# Tuning a minibinder against a response regulatory domain

The target was a response regulatory domain-containing protein from the Telluria group of bacteria; the sequence used may cover only one domain.

Target sequence: MSTQEPGAAAASPLRVLLLDDDPFMLALLEDMLDDLSERLGSVDVASATSAKAALALVGQAPRDLLVCDLSMPDMDGIEFLRLVAEGHYQGAVVLLSGMDAGVLRAAERLAMAQGLAILGACRKPVAPAALGELVAQALARRGP

Starting minibinder, 64 residues: PPLTKAEVAEEIRRVGAERVAELRREGRDRKAEDVRRLAKFIAESPKGTAEELEEIKDILLEDA

In silico complex, binder last:
């Protein structure tokens, strides 16, 4: 019986980018992802407090999952998503927001119309179990 | 004839403003502001097809 797991040795961390103008929210999401990595596998997390900074990070390295706050000033999150869609971003997206649920649905549909793979749209505060489910979906989407 | 993308986007601006006024009369200021911002964003830089924008317009007008 084989004791080797070659696929496990080849597994790369899920590359996550967090975009939220609130540093406290970024720290909270980072803690949740760290806890989840004990169960779901390694996660490589980068964080940005502005769309400009997030775009620079996307340009530096490929990402598997973008977690994007839509409640940022001047619709900065929506503009960010438009630009990554124009750049042919191939990973998944999760939307986070404190906005009205109906309006969040409209924003989700707009992002999908731009060609983005939206895994879910969640209102804040984000439950760790809900984030865990979305991370698992992003892992499954990245590689069968 | 079917509306163009630009015509649907301008309709989103108009009906968005009407929806905002309605929501404010109902005391739903948080949702009114969310609708205002999204409708303005779409109208200023419409993306997608005319049909997709029509669907988004319909969602914005729904009472969630």
């Amino acid at each position: 019986m084989s004791t080797q797991e070659p696929g496990a040795a080849a597994a790369s961390p899920l590359r996550v980018l967090l975009l939220d103008d609130d540093p406290f929210m970024l720290a909270l999401l980072e803690d949740m992802l760290d806890d989840l990595s004990e169960r779901l596998g390694s996660v490589d997390v980068a964080s940005a407090t502005s769309a400009k900074a997030a775009l620079a990070l996307v340009g530096q390295a490929p990402r598997d999952l973008l977690v994007c706050d839509l409640s940022m000033p001047d619709m900065d999150g929506i503009e960010f998503l438009r630009l990554v869609a124009e750049g042919h971003y191939q990973g998944a997206v999760v939307l986070l927001s404190g906005m009205d649920a109906g309006v969040l649905r409209a924003a989700e549909r707009l992002a999908m119309a731009q060609g983005l793979a939206i895994l879910g749209a969640c209102r804040k505060p984000v439950a760790p179990a809900a984030l865990g489910e979305l991370v698992a979906q992003a892992l499954a989407r990245r590689g069968p | 004839p079917p509306l163009t993308k630009a015509e649907v986007a301008e309709e989103i601006r108009r009906v968005g403003a009407e929806r905002v006024a309605e929501l404010r009369r109902e005391g739903r200021d948080r949702k009114a502001e969310d609708v205002r911002r999204l409708a303005k964003f779409i109208a200023e830089s419409p993306k997608g097809t005319a049909e997709e924008l029509e669907e988004i317009k319909d969602i914005l007008l729904e009472d969630a």

The site on the target had a nonpolar core, including I78, V103, A106, A107 and L110, bordered by loop methionines and the charged residues R82, E86, D100, R105 and R109. The binder faced it with its second and third helices and the loop between them. All structures and outcomes here were computed, not measured. Each variant was built on the running best and compared with it.

## Variant 1: I59E

In the binder's third helix, I59 lay against target residues R105, A106 and R109. Substituting glutamate was predicted to impair binding. E59 formed salt bridges with both arginines but no longer packed against R109, and the binder's second helix lost contacts with target D100 and V103. Charge pairing apparently did not make up for the isoleucine's nonpolar fit.

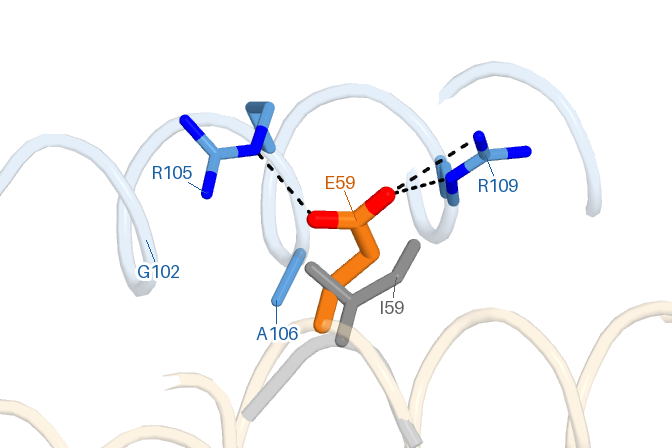
Binder substitution I59E, with the old side chain in gray, the new one in orange, and target R105, A106 and R109 in blue. These views use one predicted model apiece and draw its polar contacts as dashes; only those that persist from model to model count as bonds in the text.

## Variant 2: K47A

The binder's loop residue K47 touched target R82 and Q114 and made a salt bridge with E86. The alanine variant scored above the starting design and became the running best. A47 kept only the Q114 contact. The lysine had held a positive charge close to R82, and relieving that repulsion probably outweighed losing the salt bridge.

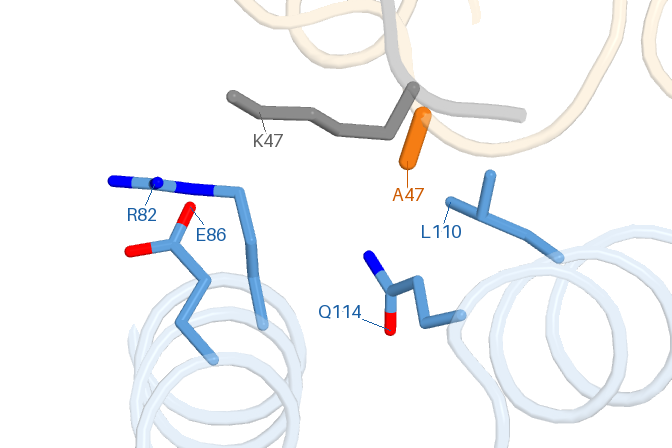
Binder substitution K47A beside target R82, E86 and Q114.

## Variant 3: R37W/L38V

In the binder's second helix, R37 hydrogen-bonded to the backbone of target M72 and touched M75, while L38 met target V103, A106 and A107. The predicted effect of replacing both was strongly negative. W37 lay against target S71, M75, I78 and M99 without the hydrogen bond, and V38 reached only V103. Either the lost polar anchor or the reduced packing could have been responsible.

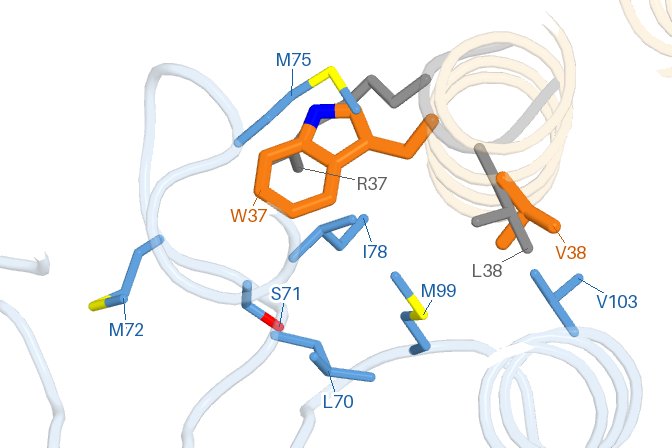
Binder substitutions R37W/L38V among target M72, M75, I78, M99 and V103.

## Variant 4: D34G

Binder D34, also in the second helix, contacted target M99 and V103 and hydrogen-bonded to the backbone of D100. Glycine here was predicted to weaken binding greatly. G34 merely grazed V103, and binder L38 lost its contact with that residue. Removing the side chain probably loosened local packing, and glycine may also have destabilized the helix.

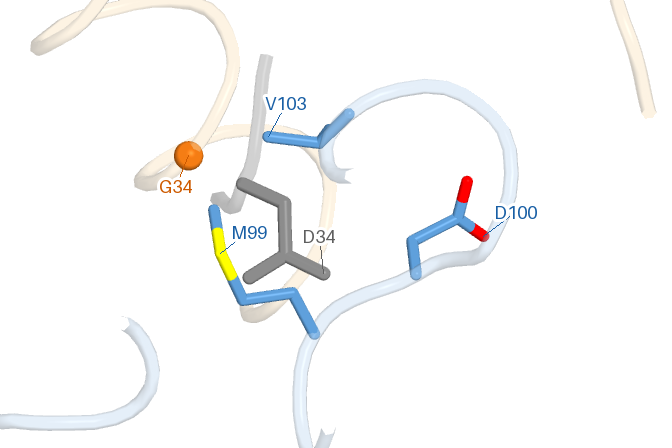
Binder substitution D34G near target M99, D100 and V103.

## Variant 5: G48I/I56Q

G48 in the binder's loop only brushed target A113, whereas I56 in its third helix rested on target R109 and L110. This pair scored far below the running best. The binder could not be placed reliably, so contacts offered no explanation. A polar glutamine on nonpolar surface, or the loss of a flexible loop glycine, might have been at fault.

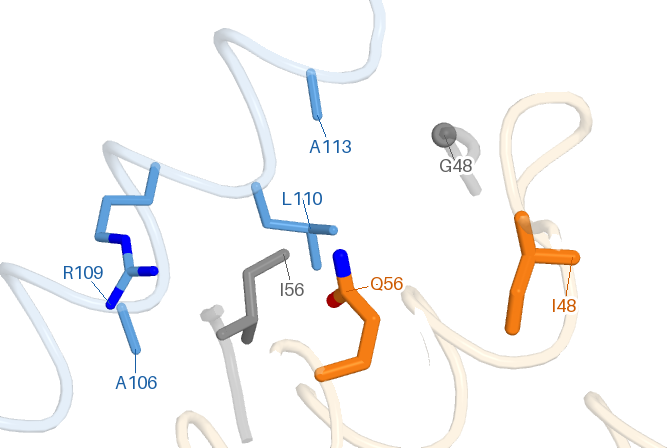
Binder substitutions G48I/I56Q with target R109, L110 and A113.

## Variant 6: F41A/E62A

F41 in the binder's second helix covered target I78, E79, R82 and L110, and E62 in the third formed a salt bridge with target R105. Trimming both to alanine was predicted to improve binding, and they joined K47A in the running best.

A41 only skimmed I78 and L110, and A62 had no steady partner. Elsewhere some contacts disappeared, including those of binder D34 with target D100 and V103, but binder R37 gained a hydrogen bond to the target's M75 backbone and binder I56 reached target A106. Removing the bulky ring may have let the helices settle differently, although neither substitution was tested alone.

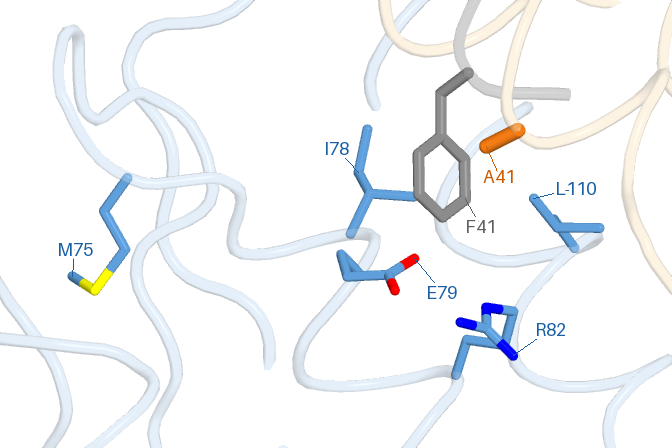
Binder substitution F41A facing target I78, E79, R82 and L110.

## Variant 7: P46Y

The binder's loop residue P46 made only glancing contact with target R82 and E86. With tyrosine there, the design scored far below the running best. Y46 packed against target L110, while binder R37, A47 and I56 lost their respective contacts with target M75, Q114 and A106. Exchanging a rigid proline for a large ring probably shifted how the binder sat.

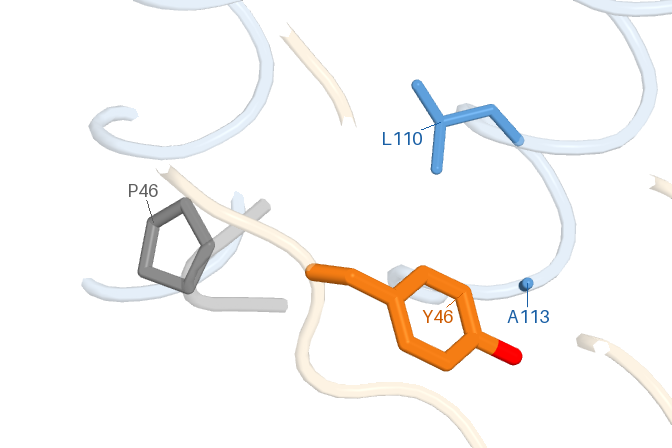
Binder substitution P46Y near target L110 and A113, with the old binder laid onto the new pose.

## Variant 8: S45T

In the same binder loop, S45 lightly touched target L110 and Q114. The predicted effect of threonine was negative. T45 leaned on target R82, and binder R37 lost its hydrogen bond to target M75. The added methyl group may have been awkward to accommodate in this loop.

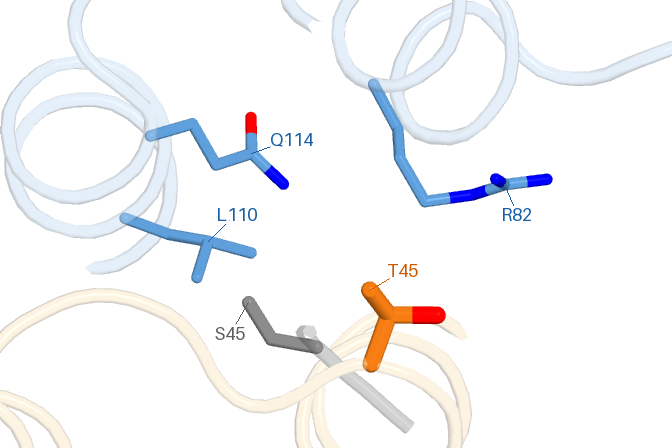
Binder substitution S45T beside target R82, L110 and Q114.

## Variant 9: L38V

In the running best, binder L38 sat among target I78, V103, A106 and A107. Valine left predicted binding essentially unchanged and was not carried forward. V38 kept all but V103, and binder I42 gained contact with target L110. This tolerance suggested that R37W had caused the loss in variant 3, though the background had since changed.

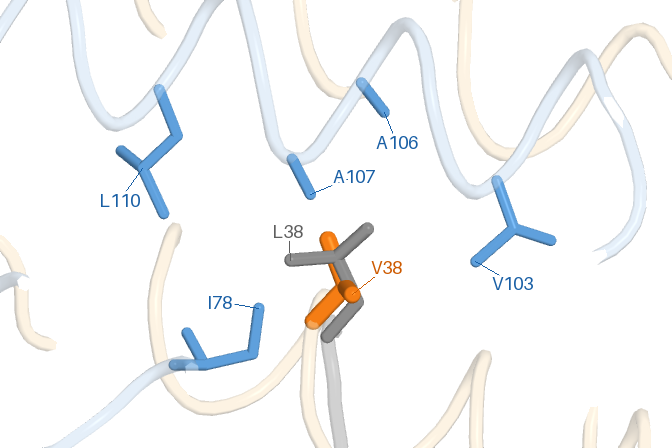
Binder substitution L38V among target I78, V103, A106 and A107.

## Variant 10: S45T/I59E

Two earlier substitutions were combined, at binder S45, which grazed target L110 and Q114, and binder I59, which lay on target R105, A106 and R109. Together they were predicted to impair binding severely. T45 again met R82 and E59 paired with R105 and R109, but binder R37, I56 and L60 lost contacts. Each substitution had been unfavorable alone, so both probably contributed.

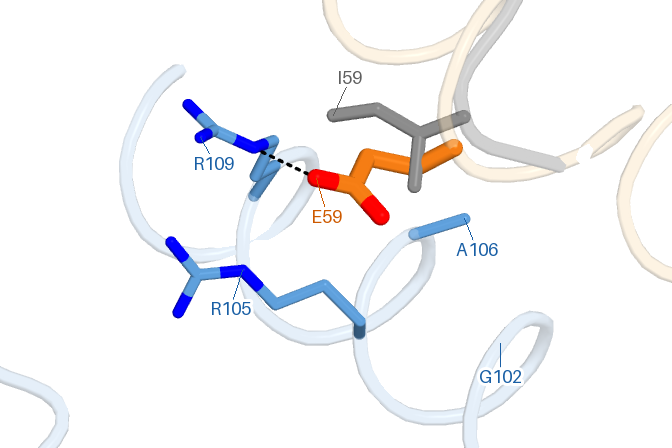
Binder substitution I59E opposite target R105, A106 and R109.

## Variant 11: I12A/E33R

Neither I12 in the binder's first helix nor E33 in its second had a steady target contact. The predicted effect of changing both was strongly negative. R33 hydrogen-bonded to target S71, but binder L38, I56 and I59 lost packing against target V103, A106 and R105, respectively. The alanine may have loosened the binder's own fold, or the arginine may have drawn it out of position.

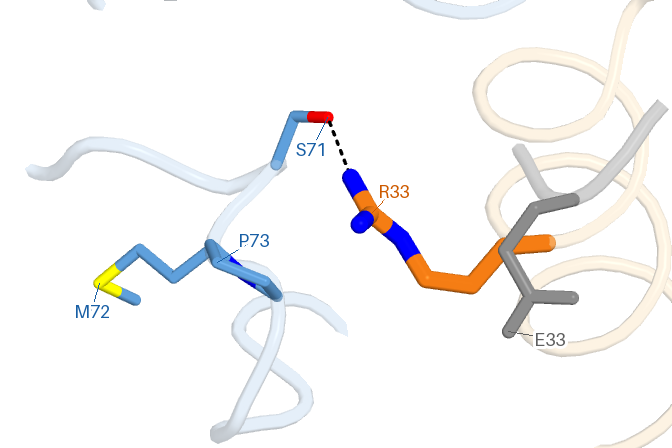
Binder substitution E33R near target S71, M72 and P73.

## Variant 12: K31N/L53M

K31 in the binder's second helix formed a salt bridge with target D100, and L53 in the third just reached target L110. The double substitution was predicted to weaken binding greatly. N31 made no lasting contact, and M53 only brushed L110 and A113. The missing salt bridge was a plausible cause, but an effect of the methionine could not be excluded.

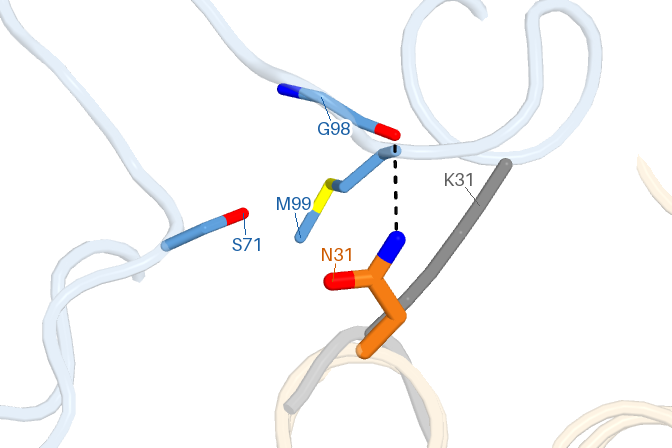
Binder substitution K31N with target S71, G98 and M99, the old binder superimposed on the new pose.

## Variant 13: L60V

L60, in the binder's third helix, contacted target V103 and A106. The valine variant scored below the running best. V60 retained A106 but lost V103, suggesting that this position needed leucine's longer reach.

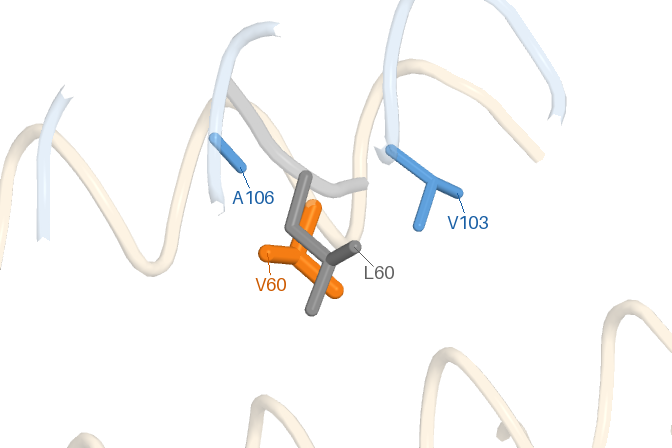
Binder substitution L60V beside target V103 and A106.

## Variant 14: D34F

By this stage, binder D34 packed only against target M99. Phenylalanine in its place was predicted to impair binding severely. F34 reached target L70, I78, V103 and A107, while binder L38 lost I78 and V103. The ring apparently competed with its neighbor for the same surface.

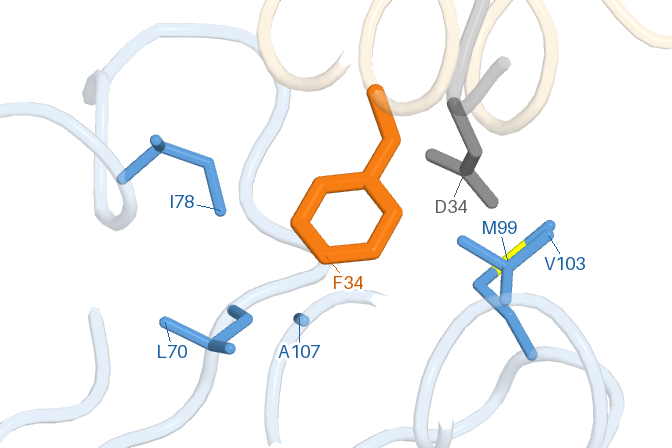
Binder substitution D34F among target L70, I78, M99, V103 and A107.

## Variant 15: R37N/I56F

Binder R37 hydrogen-bonded to the backbone of target M72 and M75, and binder I56 fitted against target A106, R109 and L110. Replacing both gave a design that scored far below the running best. No dependable pose emerged from which to read contacts. Asparagine may have been too short for the hydrogen bonds, or phenylalanine too bulky for the space.

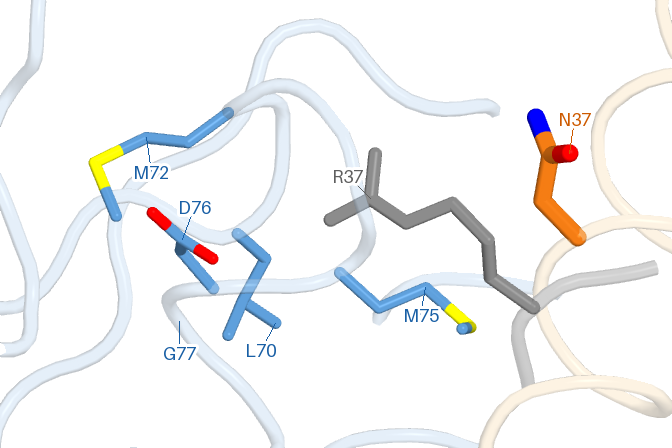
Binder substitution R37N near target M72, M75 and D76.

## Variant 16: I59F

Binder I59, lying across target R105, A106 and R109, was changed to phenylalanine. The predicted effect was strongly negative. F59 touched the same residues, but binder L38 and L60 both lost target V103. Taken with the glutamate variants, this suggested that the position suited a compact, nonpolar side chain.

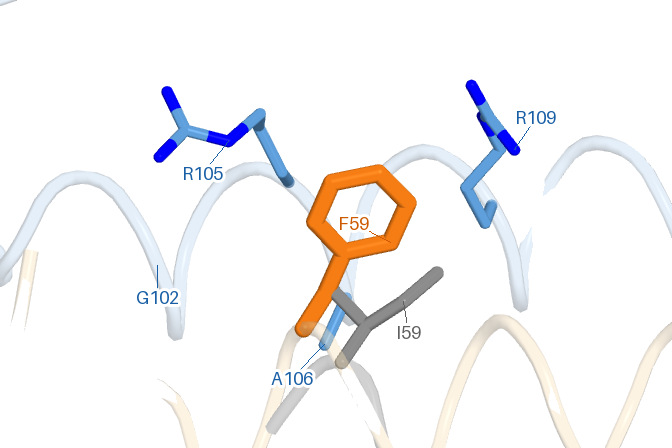
Binder substitution I59F against target R105, A106 and R109.

## The final design and what the target wants

The best design overall was variant 6, carrying F41A/K47A/E62A. It scored far above the starting design, and its interface was predicted with confidence.

Final sequence: PPLTKAEVAEEIRRVGAERVAELRREGRDRKAEDVRRLAKAIAESPAGTAEELEEIKDILLADA

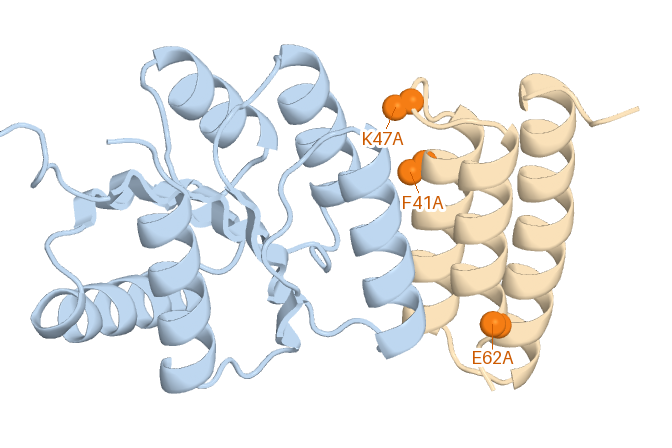
The final complex, with the target in pale blue, the binder in pale orange and the F41A/K47A/E62A side chains as orange spheres.

The predictions favored medium-sized aliphatic side chains at binder positions 38, 56, 59 and 60, covering the target surface around I78, V103, A106, A107 and L110. Valine was tolerated at 38 but not at 60. At the edge, binder R37 reached the target backbone at M72 and M75, and binder K31 paired with target D100, although the evidence for positions 31, 37 and 56 came only from double substitutions. Aspartate at 34 was preferred to both glycine and phenylalanine.

Near target R82, the predictions favored small, uncharged binder residues: S45, P46, A47 and, tested only alongside A62, A41. They argued against lysine at 47, glutamate at 59, and aromatic rings at 34, 46 or 59. New salt bridges and larger side chains repeatedly came with lost contacts elsewhere, so the fit of the whole interface was a better guide than any single added interaction.